# Editing an antibody against a Streptomyces DeoR family regulator

The target, a DeoR family transcriptional regulator from Streptomyces (possibly one domain of it): MSASTDRARIRTLLATVRREGGIWTTSRAQDVYRPLGIVQRGTARRDLALLAEHGHLVEVPGHDRTYRVNQARDAA

The starting binder, an antibody Fv: VH: QVQLVQSGAEVKKPGASVKVSCKASGYTFTTYGITWVRQAPGQGLEWMGWILVNTGFINYAQRLQGRVTMTTDTSTSTAYMELRSLRSDDTAVYYCARMIPLFPGRGTILFDPWGQGTLVTVSS VL: DIQMTQSPSSLSASVGDRVTITCRASQSISSNLNWYQQKPGKAPKLLISAASSLQSGVPSRFSGSGSGTDFTLTISSLQPDDFATYYCQQVYSAPSTFGQGTKLEIK

The site includes a helical stretch of the target from Ala8 to Glu20 and a second patch around Val32, Arg34, Pro35, Leu36 and Ile38. The antibody meets it with CDR-H2, CDR-H3 and CDR-L3.

Binder residues are marked HC (heavy chain) or LC (light chain), and unmarked residues belong to the target. Numbering is sequential along each chain. All structures and binding effects here are computed, not measured. Each design makes one edit to the best design so far and is compared with it.

## 1. LC asparagine 32 to isoleucine

LC Asn32, in CDR-L1, has no steady target contact. Does the isoleucine variant retain, exceed or fall short of the starting binding?

Prediction: It roughly retains it, and the starting design stays. Isoleucine makes no steady contact either, so polarity here probably matters little.

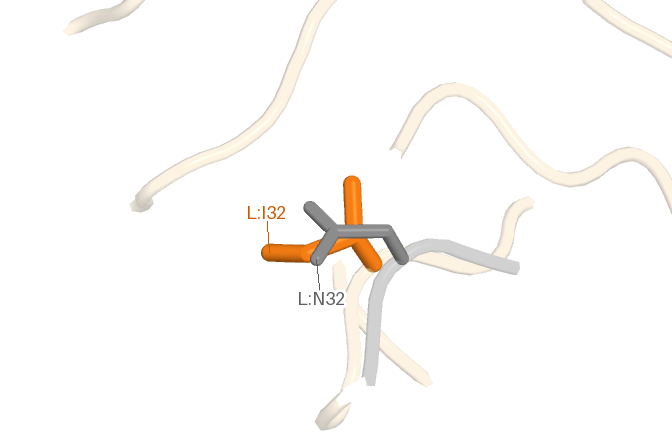
LC asparagine 32 (old, gray) to isoleucine (new, orange), with no target residue (blue in these close-ups) near enough to draw. In every panel, a dashed line is a polar contact in that particular model; only those that persist from model to model count as bonds in the text.

## 2. LC serine 93 to arginine

LC Ser93, in CDR-L3, only grazes Arg34 and Pro35. Suppose arginine is swapped in. Would that be an upgrade for binding?

Prediction: Yes, an upgrade, and the edit is carried forward. LC Arg93 packs against Arg34 and Val39, while LC Ala94 gains a backbone-to-backbone hydrogen bond with Pro35. The long, flexible side chain may reach surface that serine cannot, despite the like charge nearby.

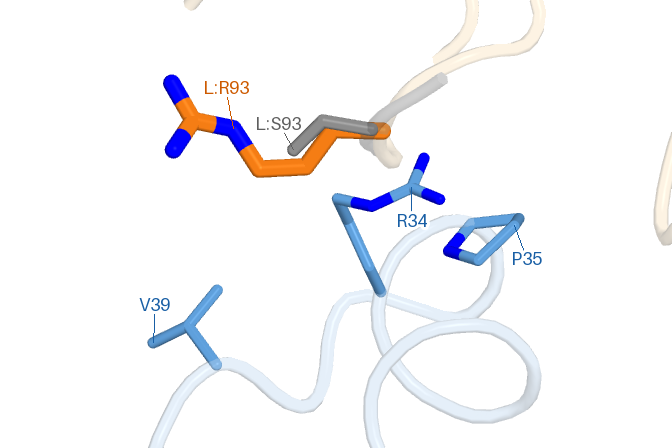
LC serine 93 to arginine, with Arg34, Pro35 and Val39.

## 3. HC glycine 105 to lysine

HC Gly105, in CDR-H3, makes no lasting contact with the target. Does lysine enhance binding?

Prediction: Yes, it enhances binding and is kept. The contacts do not explain why: lysine makes no steady contact, and LC Arg93 loses its packing on Arg34.

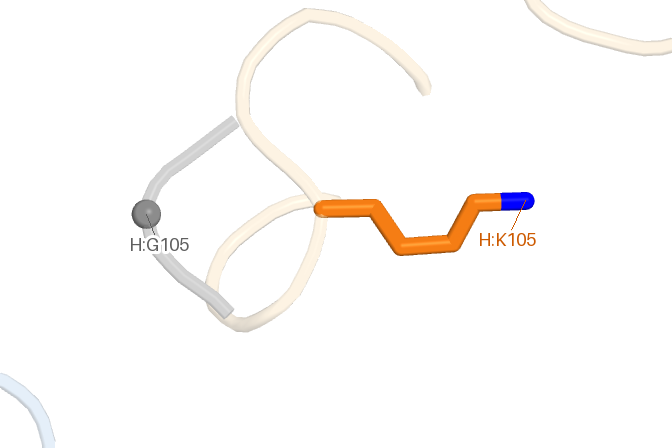
HC glycine 105 to lysine, with the old binder laid onto the new pose and no target residue in range.

## 4. LC tyrosine 92 to isoleucine

LC Tyr92, in CDR-L3, packs on Arg34 and forms a backbone hydrogen bond to it. Could isoleucine cost the binder some of its grip?

Prediction: Yes, the grip loosens greatly. Isoleucine only brushes Arg34 and Pro35, though LC Arg93 regains its packing on Arg34. A flat aromatic ring probably suits the target's arginine better than a branched aliphatic group does.

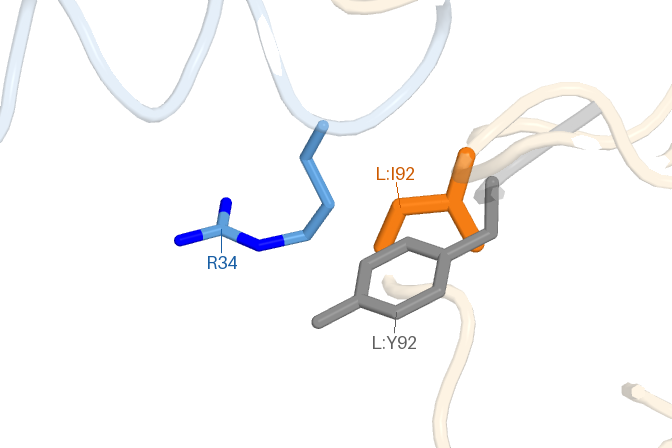
LC tyrosine 92 to isoleucine, with Arg34.

## 5. HC arginine 106 to valine

HC Arg106, in CDR-H3, lightly touches Glu20. With valine here, is this a better binder, a worse one or an equivalent?

Prediction: A worse binder. Valine has no steady target contact. The arginine may offer a loose attraction to the acidic Glu20, although so faint a contact is thin evidence.

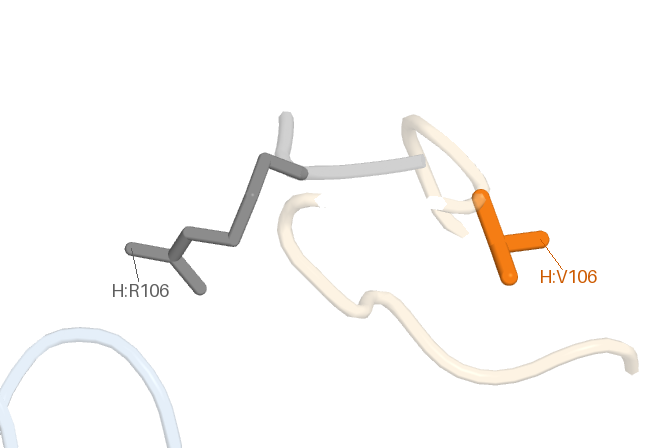
HC arginine 106 to valine, with the old binder laid onto the new pose and no target residue close enough to show.

## 6. LC tyrosine 92 to leucine

LC Tyr92 holds Arg34 through packing and a backbone hydrogen bond. True or false: leucine changes binding very little.

Prediction: False; binding deteriorates sharply. No reliable pose emerges, so new contacts cannot be read. With both aliphatic replacements faring badly, greasiness alone seems no substitute for tyrosine's ring.

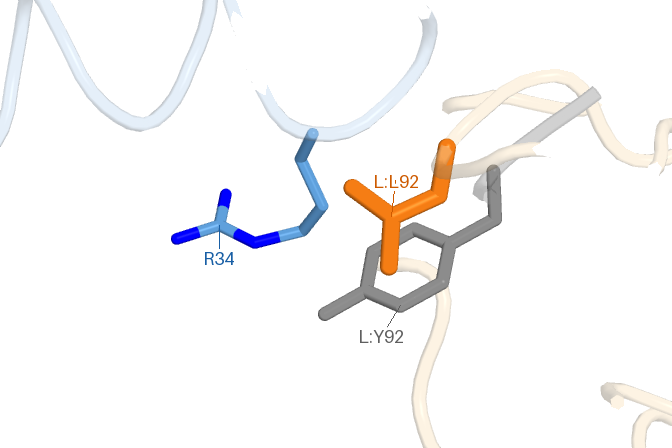
LC tyrosine 92 to leucine, with Arg34.

## 7. LC arginine 93 to asparagine

In the best design so far, LC Arg93 only skims Arg34, Pro35 and Val39. Does asparagine retain, exceed or fall short of that design's binding?

Prediction: It falls short. Asparagine grazes Arg34 and Pro35, and LC Ala94 loses its backbone bond to Pro35, though HC Trp50 gains packing there. Like serine, asparagine may be too short to help seat the loop.

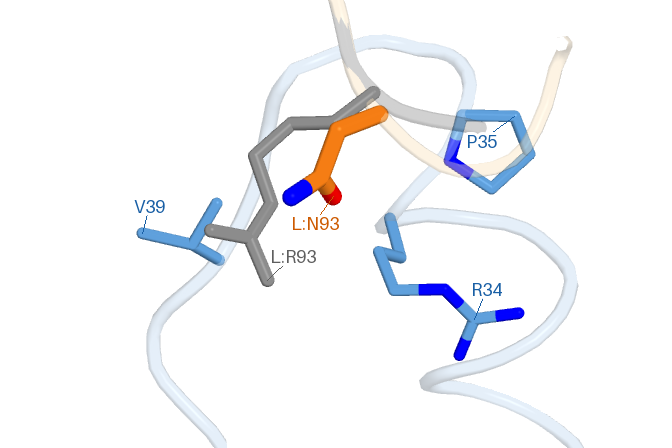
LC arginine 93 to asparagine, with Arg34, Pro35 and Val39.

## 8. HC leucine 52 to phenylalanine

HC Leu52, in CDR-H2, now makes just a glancing contact with Thr12. Would swapping in phenylalanine be an upgrade?

Prediction: Yes, an upgrade, giving a new best design so far. The ring packs on Thr12 and Leu36, probably filling space that leucine leaves open. HC Phe103 gains a backbone hydrogen bond to Arg19, and HC Pro104 gains packing on Trp24 and Val32. Meanwhile, HC Trp50 lets go of Leu36 and HC Ile109 of Pro35.

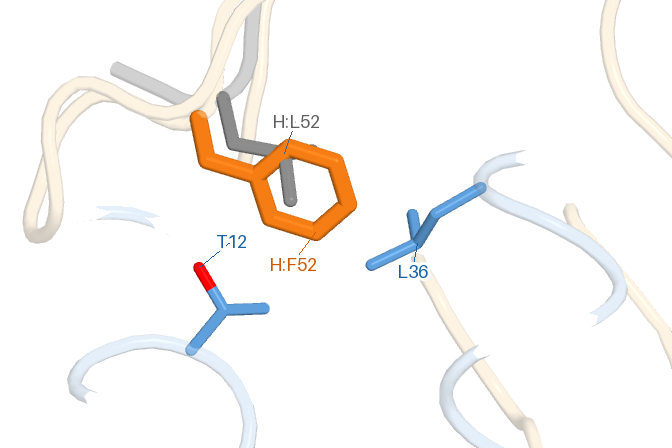
HC leucine 52 to phenylalanine, with Thr12 and Leu36.

## 9. HC phenylalanine 103 to tyrosine

HC Phe103, in CDR-H3, lies against Val32, Pro35 and Leu36 and forms a backbone hydrogen bond to Arg19. Does tyrosine enhance binding?

Prediction: No, it reduces binding. Tyrosine packs on Glu20 instead, HC Pro104 leaves Glu20 and Trp24, and HC Lys105 loses a backbone hydrogen bond to Glu20. The added hydroxyl likely fits poorly in the nonpolar patch.

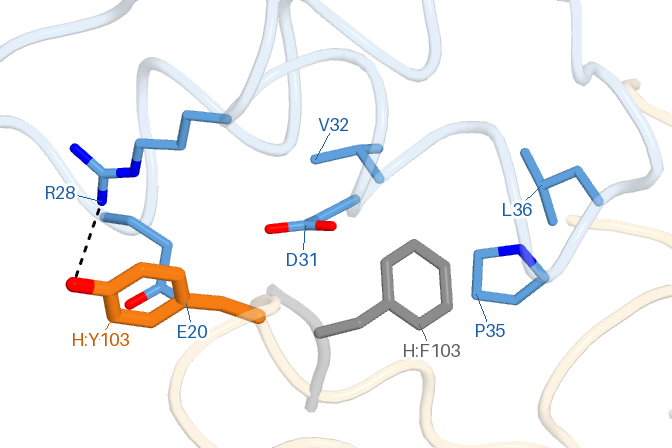
HC phenylalanine 103 to tyrosine, with nearby residues including Glu20, Val32, Pro35 and Leu36.

## 10. HC leucine 102 to valine

HC Leu102, in CDR-H3, has no steady hold on the target. Could valine weaken the binder's grip?

Prediction: Yes, the grip loosens. Valine makes no steady contact either, but its neighbours rearrange. HC Phe103 loses its bond to Arg19 while gaining Thr16, and HC Pro104 comes off Glu20 and Trp24. Leucine may help shape the loop.

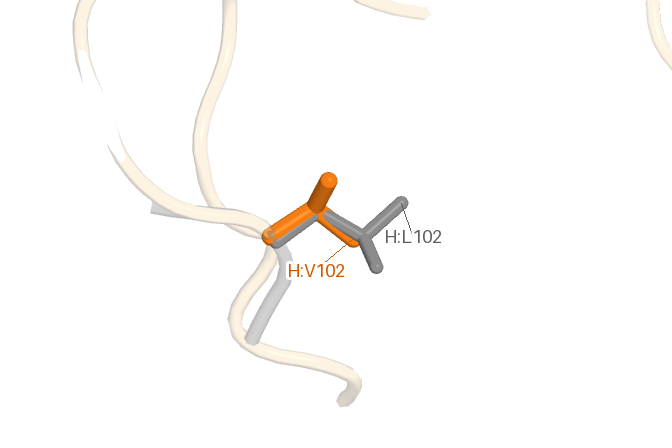
HC leucine 102 to valine, with no target residue near enough to draw.

## 11. LC arginine 93 to tyrosine

LC Arg93 currently packs on Arg34. Does tyrosine make a better, worse or equivalent binder?

Prediction: A far worse binder. Tyrosine touches more of the target, packing on Arg34, Gly37 and Val39, but HC Phe103 loses Arg19 and Pro35, and HC Pro104 loses Glu20. The rigid ring may win local contact at the expense of CDR-H3's fit.

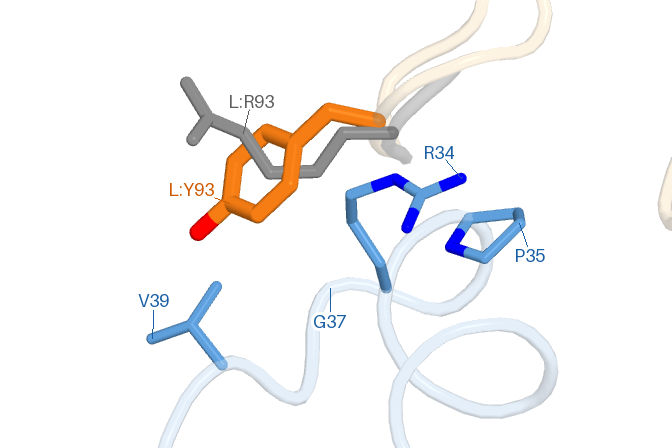
LC arginine 93 to tyrosine, with Arg34, Pro35, Gly37 and Val39.

## 12. HC phenylalanine 57 to tyrosine

HC Phe57, in CDR-H2, rests on Ala8, Arg9, Leu36 and Ile38. True or false: tyrosine makes little difference to binding.

Prediction: False; binding deteriorates. Tyrosine keeps the first three contacts but loses Ile38. Its hydroxyl may be awkward to accommodate on this largely nonpolar surface.

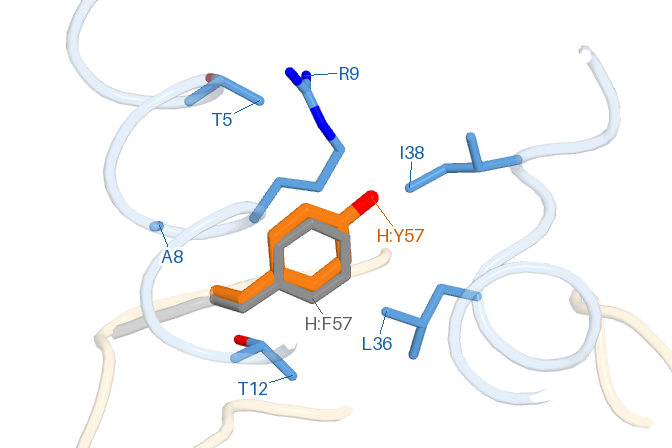
HC phenylalanine 57 to tyrosine, with nearby residues including Ala8, Arg9, Leu36 and Ile38.

## 13. HC phenylalanine 57 to methionine

HC Phe57 bridges the two parts of the site, from Ala8 and Arg9 to Leu36 and Ile38. Does methionine retain, exceed or fall short of the binding of the best design so far?

Prediction: It falls far short. Methionine keeps Ala8, Leu36 and Ile38 but loses Arg9, and CDR-H3 gives up its Arg19 bond and Trp24 packing. A flexible chain probably cannot replace the broad face of a ring, which tyrosine at least preserves.

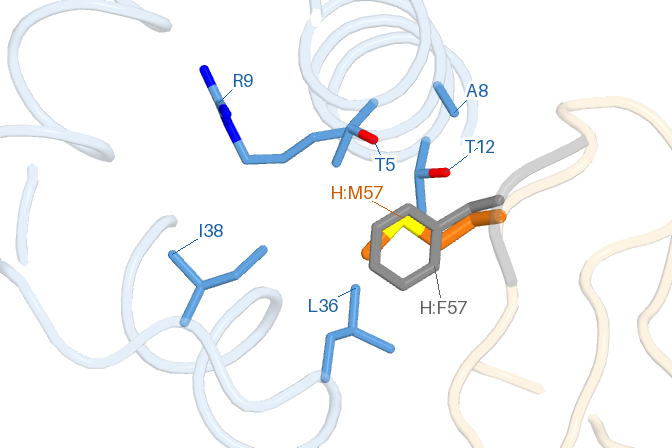
HC phenylalanine 57 to methionine, with nearby residues including Ala8, Arg9, Leu36 and Ile38.

## 14. HC proline 104 to arginine

HC Pro104, in CDR-H3, packs on Glu20, Trp24, Asp31 and Val32. Suppose arginine takes its place. Is that an upgrade?

Prediction: No, more of a wash, so proline stays. Arginine packs on Glu20 and forms a backbone hydrogen bond to it, while HC Phe103 and HC Lys105 lose their bonds to Arg19 and Glu20. The new bond, with added packing elsewhere on Leu36 and Thr16, may offset the losses.

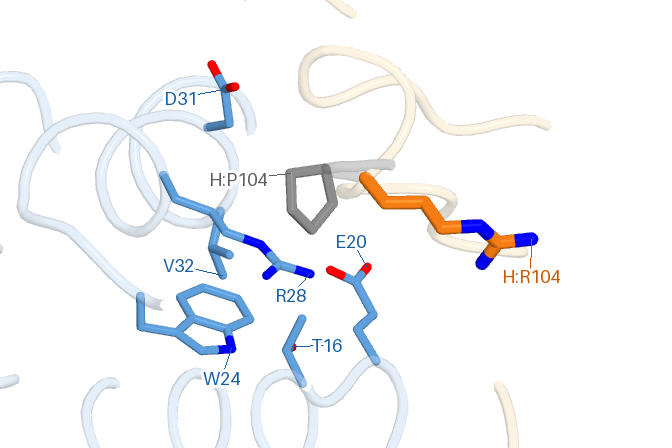
HC proline 104 to arginine, with nearby residues including Glu20, Trp24, Asp31 and Val32.

## 15. HC phenylalanine 52 to valine

HC Phe52 sits against Thr12 and Leu36. Does valine enhance binding?

Prediction: No, it greatly reduces binding. Valine reaches only Thr12. HC Trp50 picks up Pro35 and Leu36, but CDR-H3 loses its Arg19 bond and its packing on Trp24 and Asp31. Valine seems too small to span the gap.

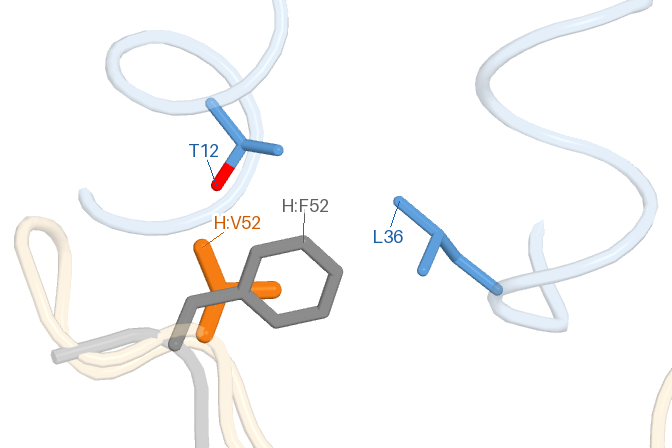
HC phenylalanine 52 to valine, with Thr12 and Leu36.

## 16. HC phenylalanine 52 to glutamine

The ring of HC Phe52 links Thr12 and Leu36. Could glutamine cost the binder some grip?

Prediction: Yes, the grip loosens severely. Glutamine scarcely meets Thr12, and CDR-H3 loses its bonds to Arg19 and Glu20. Taken with leucine and valine, this suggests that the position needs both bulk and a nonpolar surface.

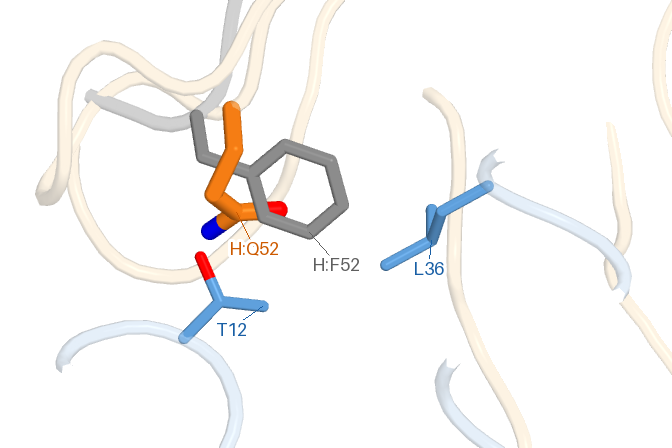
HC phenylalanine 52 to glutamine, with Thr12 and Leu36.

## 17. HC asparagine 59 to tyrosine

HC Asn59, in CDR-H2, hydrogen-bonds to the backbone of Leu36. Is the tyrosine variant a better, worse or equivalent binder?

Prediction: A much worse binder. Tyrosine packs on Leu36, but the hydrogen bond is gone. The target's backbone here appears to need a compact polar partner more than extra packing.

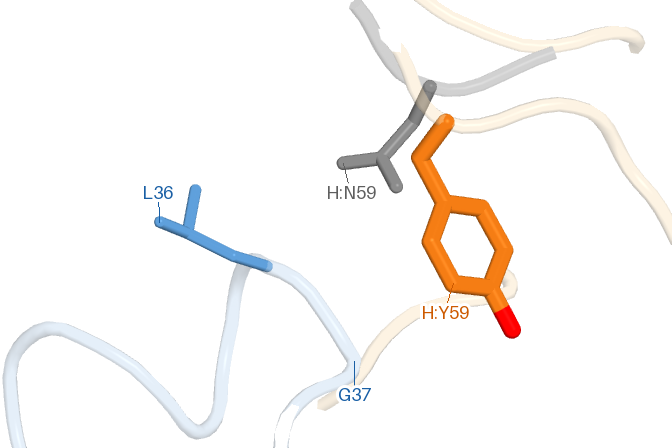
HC asparagine 59 to tyrosine, with Leu36 and Gly37.

## 18. HC phenylalanine 103 to glutamate

HC Phe103 covers Val32, Pro35 and Leu36, with a backbone hydrogen bond to Arg19. True or false: glutamate leaves binding much as it is.

Prediction: False; binding deteriorates badly. Glutamate finds no steady contact, the pose shifts, and HC Pro104 loses Trp24, Asp31 and Val32. A charge probably suits this nonpolar patch even less than tyrosine's hydroxyl does.

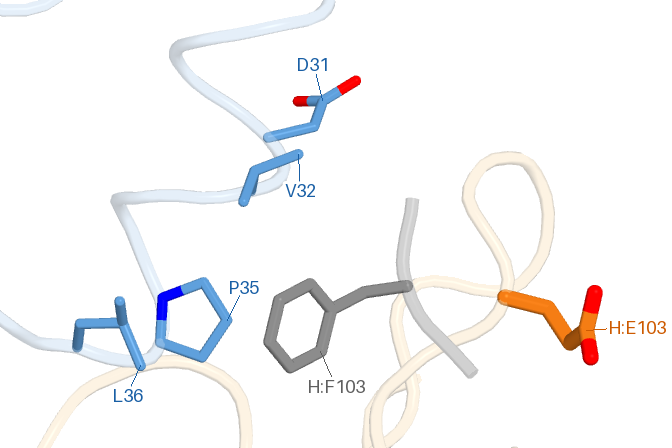
HC phenylalanine 103 to glutamate, with Asp31, Val32, Pro35 and Leu36.

## What this target wants from a binder

Design 8 is the best overall, combining LC serine 93 to arginine, HC glycine 105 to lysine and HC leucine 52 to phenylalanine. It is predicted to bind far better than the start, with a confidently modelled interface.

Its sequence: VH: QVQLVQSGAEVKKPGASVKVSCKASGYTFTTYGITWVRQAPGQGLEWMGWIFVNTGFINYAQRLQGRVTMTTDTSTSTAYMELRSLRSDDTAVYYCARMIPLFPKRGTILFDPWGQGTLVTVSS VL: DIQMTQSPSSLSASVGDRVTITCRASQSISSNLNWYQQKPGKAPKLLISAASSLQSGVPSRFSGSGSGTDFTLTISSLQPDDFATYYCQQVYRAPSTFGQGTKLEIK

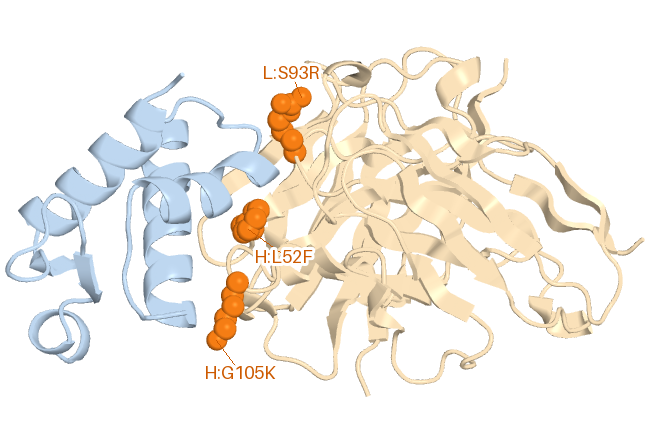
The final complex, with the target pale blue, the binder pale orange and side chains that differ from the start as orange spheres.

The predictions favor three heavy-chain phenylalanines gathered around Leu36: HC Phe52 also reaches Thr12, HC Phe57 covers Ala8, Arg9 and Ile38, and HC Phe103 covers Val32 and Pro35. Beside Arg34, they favor aromatic LC Tyr92 and long, flexible LC Arg93.

Hydrogen bonds complete the modelled interface. Compact HC Asn59 binds the backbone of Leu36, LC Ala94 binds that of Pro35, and HC Thr55, never edited, binds Arg11 and Thr12. In CDR-H3, the predictions favor HC Leu102, HC Lys105 and HC Arg106, for less certain reasons, and accept proline or arginine at HC 104.

They disfavor smaller or more polar replacements for the three phenylalanines, aliphatic side chains at LC 92, and tyrosine at HC 59 or LC 93, where added packing comes with lost hydrogen bonds.